# Designing a minibinder against a phage tail-completion protein

A glycine lies on the exposed face of a helix in this binding site, leaving open a space that a side chain would otherwise fill. The target is a tail-completion protein from unclassified Caudoviricetes, and its partner is a 65-residue minibinder.

Target sequence: MSVYTDVIAMLNDTLSVPVFSDYVPETETSGAVALQEVSPDVATRILDGSKHGHTDVFRVTIVAASTTVVEGVIDELEALDNTQYGQFSKIYGQKILMEPKNAQQPVRRAWYDLTLKR

Starting binder: SERKALFRFELEFYRHARENGVSEDEFYAFGDEGLESPEEMIAFIRENYGRDFLLSLLRAFAERQ

Backbone model:
């Protein structure tokens, strides 16, 4: 069972922009995200011996023509923080970095990590 | 909120512009204008794309609500 595919489905349900694997195509100029796996699934064994607390970390790369769209996508991702979705019993989000506006580059970028508990 | 509305309206602008043959290069110019309010966006769109474009955009935006 691919956790990656379930995260893609969650993002498609949540975000107002297209979702891609690994990187945003250069033809996407107005707003999109790409999903990368940062940390493979790590099962945690608790003291009673049971296997619980599977944790995955994914990075969402946001690419847009404007800061308004970057911030809007971040706001949509922040709505997932401390919630549940499908197989994920808890979701934690963290903004990693937002590139400042740069007149020499046509795109704006930001990165947002999702920590998923299942 | 006004920020969420601006976000959604800007996304509708891009969708509507593509449907009407607007070049992708113009999306960066729109983003660079730093338009901070609905009034500024509406005025910019009216002046640069015309009233018929603006009215159809506003209709499409309202329908998506």
């Amino acid at each position: 069972m691919s956790v990656y595919t379930d995260v893609i489905a969650m993002l498609n349900d949540t975000l107002s922009v297209p979702v891609f694997s690994d990187y945003v195509p250069e033809t996407e100029t107005s707003g999109a995200v790409a999903l990368q796996e940062v940390s493979p699934d790590v099962a945690t064994r608790i003291l009673d011996g049971s296997k619980h607390g599977h944790t995955d970390v994914f990075r969402v790369t946001i690419v847009a023509a404007s800061t308004t769209v970057v911030e809007g996508v971040i706001d949509e991702l922040e709505a997932l923080d401390n919630t549940q979705y499908g197989q994920f019993s808890k979701i934690y989000g963290q903004k990693i970095l937002m590139e400042p506006k740069n007149a020499q580059q046509p795109v704006r970028r930001a990165w947002y990590d999702l920590t998923l508990k299942r | 909120s006004e920020r969420k509305a601006l976000f959604r309206f800007e996304l509708e602008f891009y969708r509507h512009a593509r449907e009407n043959g607007v070049s992708e290069d113009e999306f960066y110019a729109f983003g660079d204008e730093g338009l901070e309010s609905p009034e500024e966006m509406i005025a910019f769109i009216r002046e640069n794309y015309g009233r018929d474009f603006l009215l159809s955009l506003l209709r499409a935006f309202a329908e998506r609500q």

All structures and outcomes here are a model's predictions, plausible but untested by experiment.

The binder's first helix covers that glycine, target G72, along with target T68, V69 and S16. Its second helix faces the target loops bearing T29, A65, K101 and P106. Each mutant is made from the incumbent, the best design so far, and compared with it. Substitutions always refer to the binder.

## The second helix and the basic patch

D32W is predicted to impair binding severely. Binder D32 forms a salt bridge with target R108 and a backbone hydrogen bond with target K101, whereas the mutant has no reliable placement. Either the lost charge or the bulky indole could be responsible.

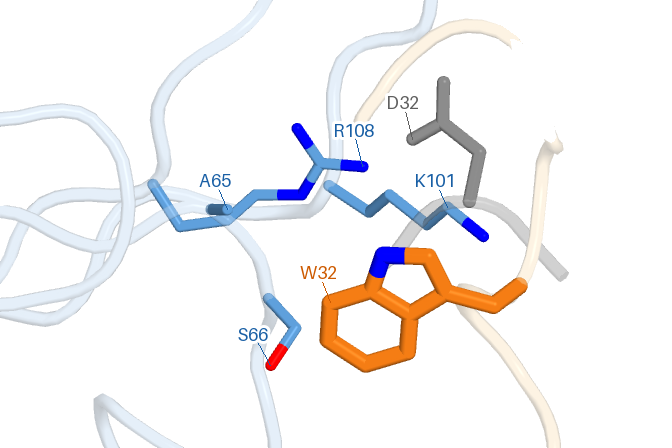
D32W laid onto the incumbent's pose, with the old side chain gray, the new one orange and target A65, S66, K101 and R108 blue. Dashes in these pictures mark polar contacts in a single prediction; the discussion ignores those that don't recur across predictions.

With F27M and D32E together, the modelled interface is about as good as before. Methionine gives up the phenylalanine's packing against target S30, and glutamate only grazes target A65, K101 and P106. The salt bridge therefore seems dispensable, though an acidic or modestly sized side chain may still matter. The starting design remains the incumbent.

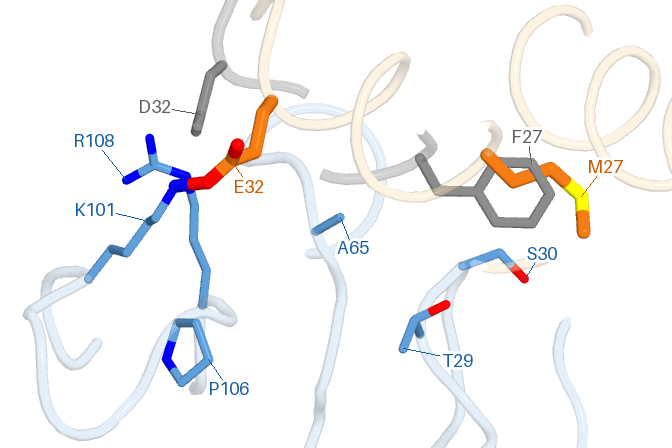
D32E and F27M beside target T29, S30, A65, K101, P106 and R108.

## The central face and its polar rim

Combining F7S with L35A is predicted to impair binding greatly. Binder F7 lies over target G72 amid S16, V69, V73 and E76, while binder L35, in a loop, only brushes target T68. The model cannot place the mutant with confidence. Losing the ring is a plausible cause, but the substitutions are not separated.

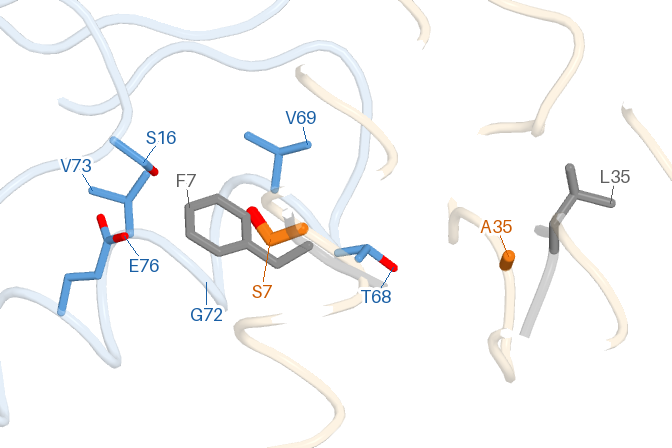
F7S and L35A with target S16, T68, V69, G72, V73 and E76.

With R18A and L35M, the modelled interface deteriorates sharply. Alanine's side chain cannot replace the hydrogen bond from binder R18 to target S30, and no dependable pose emerges. The change in the loop may also contribute.

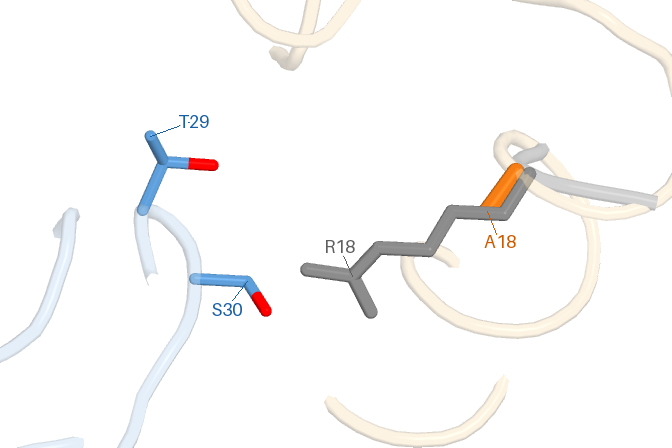
R18A laid onto the incumbent's pose near target T29 and S30.

R3M with L11A is predicted to impair binding severely. Methionine cannot keep the salt bridge from binder R3 to target D75, and alanine lacks the reach of L11, which rests against target S16, V17 and V69. Either loss could explain why the mutant's position becomes uncertain.

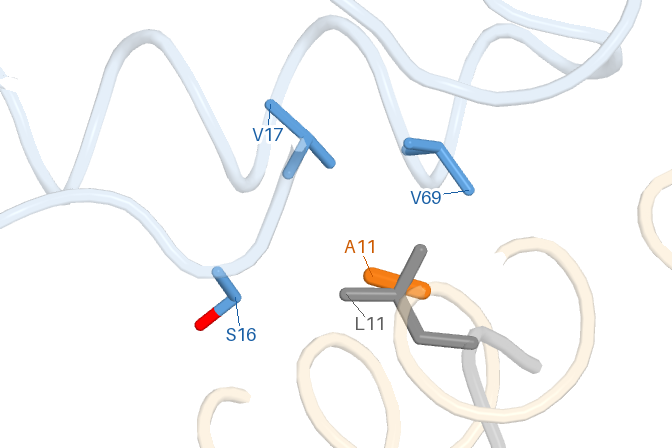
L11A facing target S16, V17 and V69.

Under R18T and L35Q, the modelled interface deteriorates, though less drastically. Threonine can form hydrogen bonds but is probably too short to stand in for arginine at target S30, and glutamine puts a polar group where leucine skims target T68. With no trustworthy pose, the contacts cannot explain the milder loss.

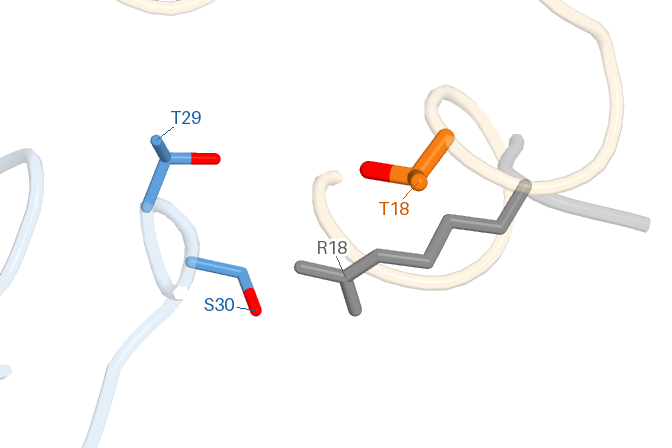
R18T beside target T29 and S30.

The mutant carrying F7Y and D32Y is predicted to impair binding greatly. It adds a hydroxyl to the ring over target G72 and replaces the acid facing target R108 with an aromatic group. No clear docking arrangement results. The outcome echoes D32W, although either tyrosine could be at fault.

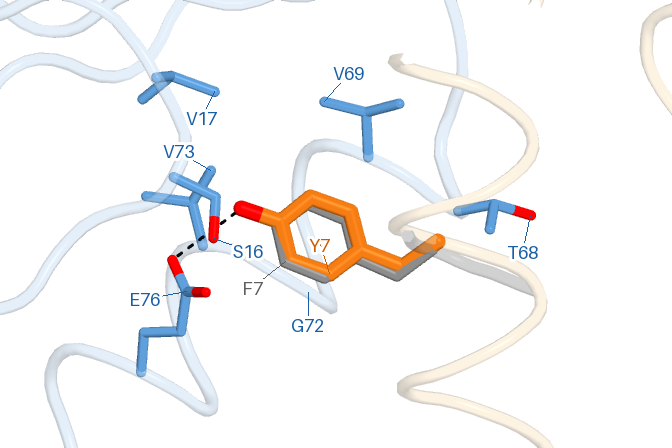
F7Y among target S16, V17, V69, G72, V73 and E76.

R18E alone is predicted to impair binding severely. Glutamate reverses the charge and cannot donate a hydrogen bond to target S30 as arginine can, and the model finds no convincing pose. Position 18 evidently matters, perhaps through length, charge or hydrogen bonding.

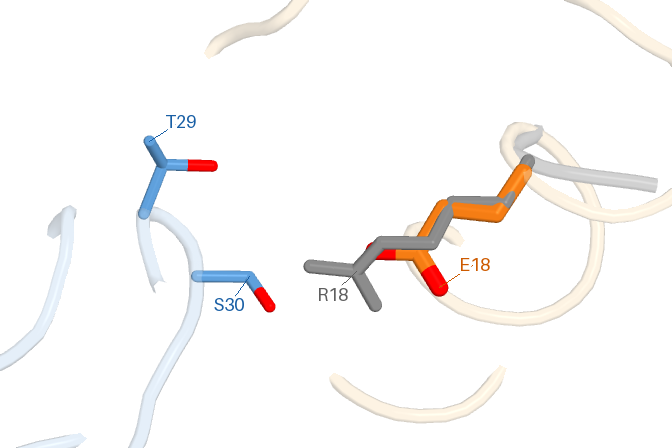
R18E laid onto the incumbent's pose near target T29 and S30.

With F7I and E10I, the modelled interface deteriorates. Binder I7 retains target S16 and G72 but loses V69, V73 and E76, while binder I10 keeps the packing against target T68 and V69 without the hydrogen bond to S66.

The binder also shifts. Its K4 gains a hydrogen bond to the backbone of target T14 and a salt bridge with target E76, and its Y14 reaches target A65. Meanwhile, binder L11 leaves target S16 and V69, and binder E24 loses its hydrogen bond to target T29. The new contacts apparently do not make up for the old.

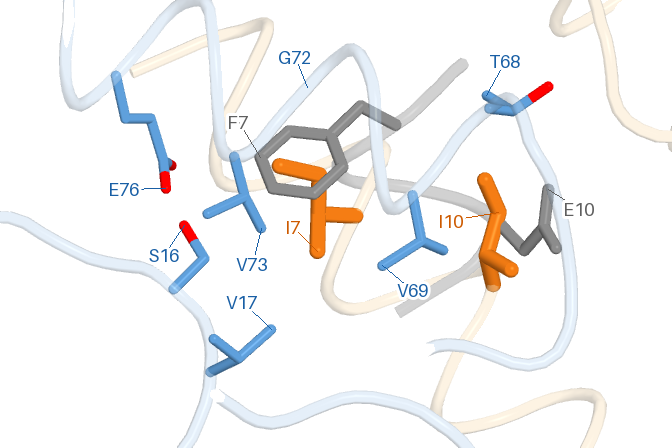
F7I and E10I against target S16, T68, V69, G72, V73 and E76.

L11G is predicted to impair binding greatly. Glycine removes the side chain that meets target S16, V17 and V69, leaving the mutant without a reliable placement. Lost hydrophobic packing is a likely reason, and glycine may also loosen the helix.

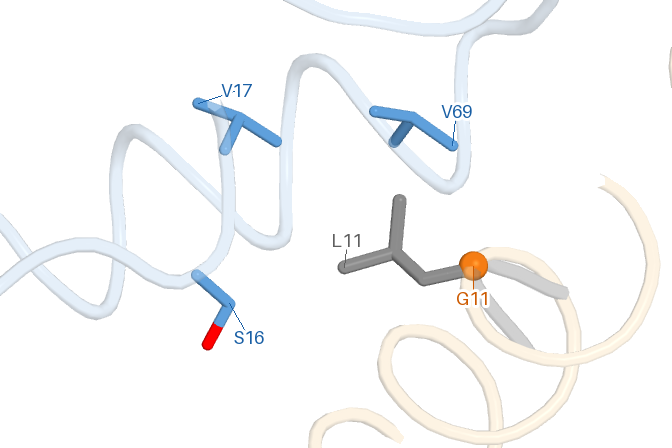
L11G laid onto the incumbent's pose beside target S16, V17 and V69.

## The target's loops

When E26A accompanies G31E, the modelled interface deteriorates. Position 26 has no lasting contact before or after. Binder G31 only grazes target A65, S66 and K101, whereas glutamate packs against S66 and K101, hydrogen-bonds to T67, including its backbone, and forms a salt bridge with R108.

Binder Y14 also gains target A65, but binder F27 loses target S30, and binder Y28 loses target T29 and V107. The larger residue may be levering the second helix away, so that attractive local contacts cost packing elsewhere.

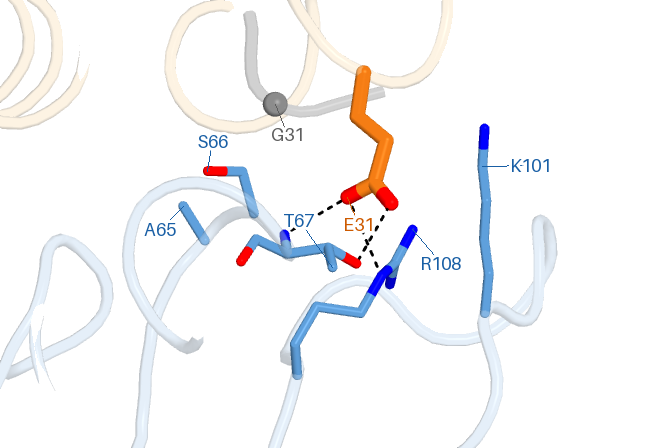
G31E with target A65, S66, T67, K101 and R108.

R18Q with G31S is predicted to impair binding severely. A shorter, neutral amide replaces the arginine bonded to target S30, and serine adds bulk near target A65 and S66. The pose is too uncertain to show which matters more. The starting design is still the incumbent.

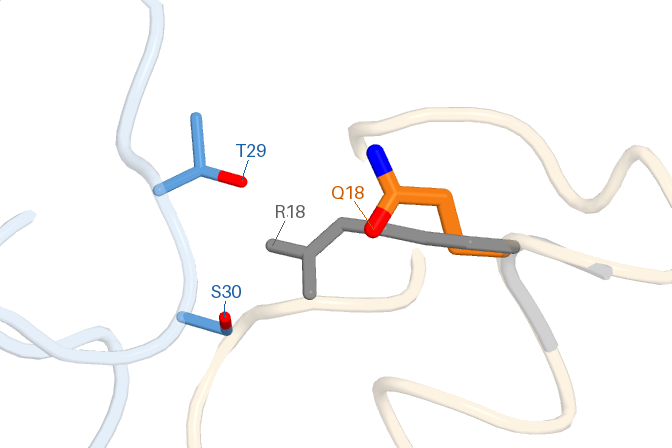
R18Q laid onto the incumbent's pose near target T29 and S30.

## The two ends of the interface

R3F with F27M is predicted to improve binding. Position 3 trades its salt bridge with target D75 for packing against target T68, E71 and G72. Binder M27 only brushes target S30 and A65, in place of the ring's packing against S30. Elsewhere, binder Y14 gains target A65, binder R15 hydrogen-bonds to the backbone of target S16, and binder Y28 takes over from E24 in bonding to target T29.

A flat ring plausibly suits the open surface around the glycine better than an exposed ion pair, which must compete with water. The earlier neutral mutant containing F27M points toward R3F, but neither is tested alone. Both carry forward in the new incumbent.

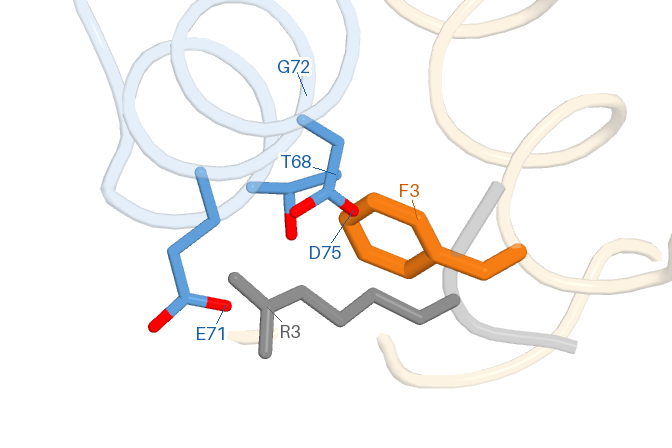
R3F beside target T68, E71, G72 and D75.

With Y28L, the modelled interface improves. Leucine keeps the tyrosine's packing against target A65, P106 and V107, and the hydrogen bond to target T29 passes back to binder E24. A compact aliphatic group seems to suit this nonpolar patch while leaving the threonine to a polar partner. This mutant becomes the incumbent.

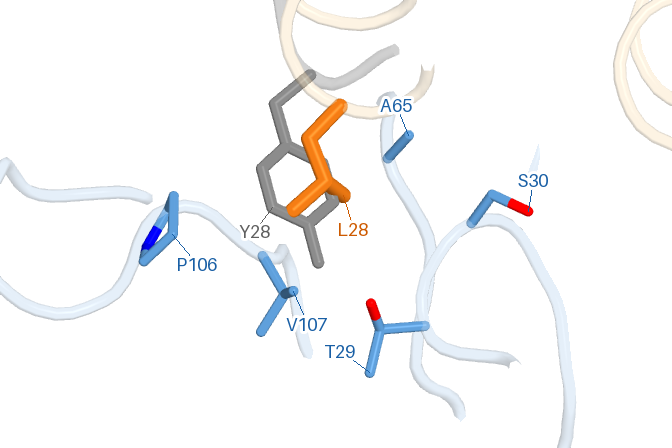
Y28L with target T29, S30, A65, P106 and V107.

F3M together with L28A is predicted to impair binding greatly. Methionine merely skims target E71, losing T68 and G72, while alanine loses target V107 and only grazes T29, A65 and P106. Binder Y14 loses target A65, although binder E24 gains a backbone hydrogen bond with target T29. Thinner packing at both ends is the likely cause.

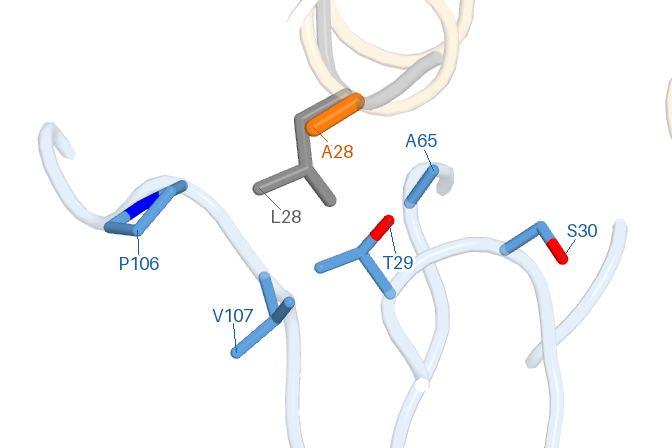
L28A with target T29, S30, A65, P106 and V107.

## Along the first helix

With F3A and E10T, the modelled interface deteriorates sharply. Alanine keeps none of the ring's contacts around target G72, and threonine still meets target V69 but lacks the glutamate's hydrogen bond to target S66. Binder Y14, E24 and L28 also lose target A65, T27 and V107, respectively, suggesting that the pair loosens the whole interface.

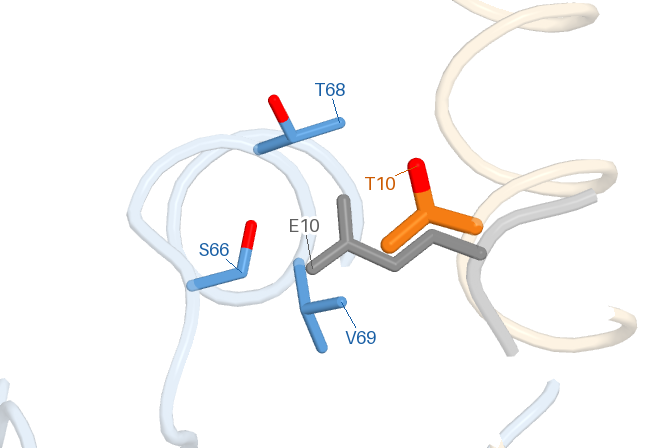
E10T beside target S66, T68 and V69.

Pairing E10W with R15L is predicted to impair binding severely. A bulky indole replaces the acid bonded to target S66, and leucine's side chain cannot hydrogen-bond to the backbone of target S16. No credible pose remains, and the share of each substitution is unknown.

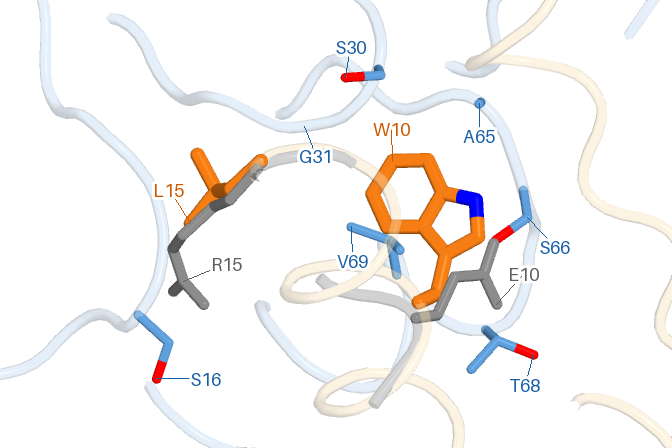
E10W and R15L laid onto the incumbent's pose near target S16, S30, A65, S66, T68 and V69.

## The whole interface

The best design carries R3F, F27M and Y28L. Its interface is modelled with confidence, and it is predicted to bind far better than the starting design.

Final binder: SEFKALFRFELEFYRHARENGVSEDEMLAFGDEGLESPEEMIAFIRENYGRDFLLSLLRAFAERQ

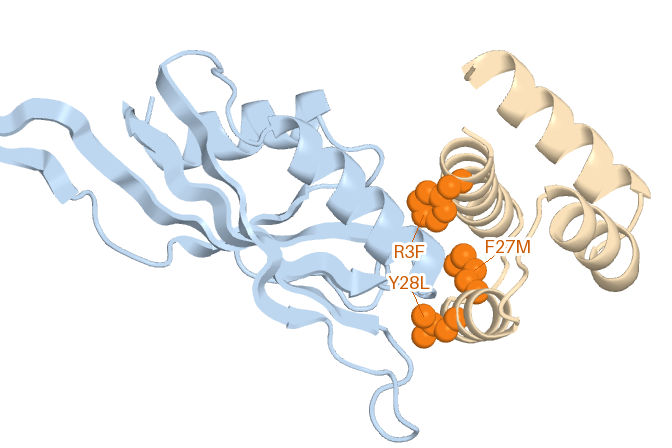
The final complex, with the target pale blue, the binder pale orange and the side chains that differ from the start as orange spheres.

The predictions favor a hydrophobic face on the binder's first helix, with phenylalanines at 3 and 7 over target G72 and leucine at 11 against target V17 and V69. Binder L6 and Y14 add packing but are never varied. On the second helix, leucine is favored over tyrosine at 28, against target A65, P106 and V107, and methionine is tolerated at 27.

Around this packing, the favored design keeps polar partners: binder E10 for target S66, R15 for the backbone of target S16, R18 for target S30 and E24 for target T29. Of these, only R18 is tested alone, and every mutant replacing it fares worse. An acid suits binder position 32, where the final aspartate forms salt bridges with target K101 and R108.

The predictions argue against aromatic bulk at binder position 32 and against stripping the side chain from 11. Less certainly, because the evidence comes from paired substitutions, they also disfavor very small residues at 3, 7 and 28, replacing the glutamate at 10, and enlarging the glycine at 31.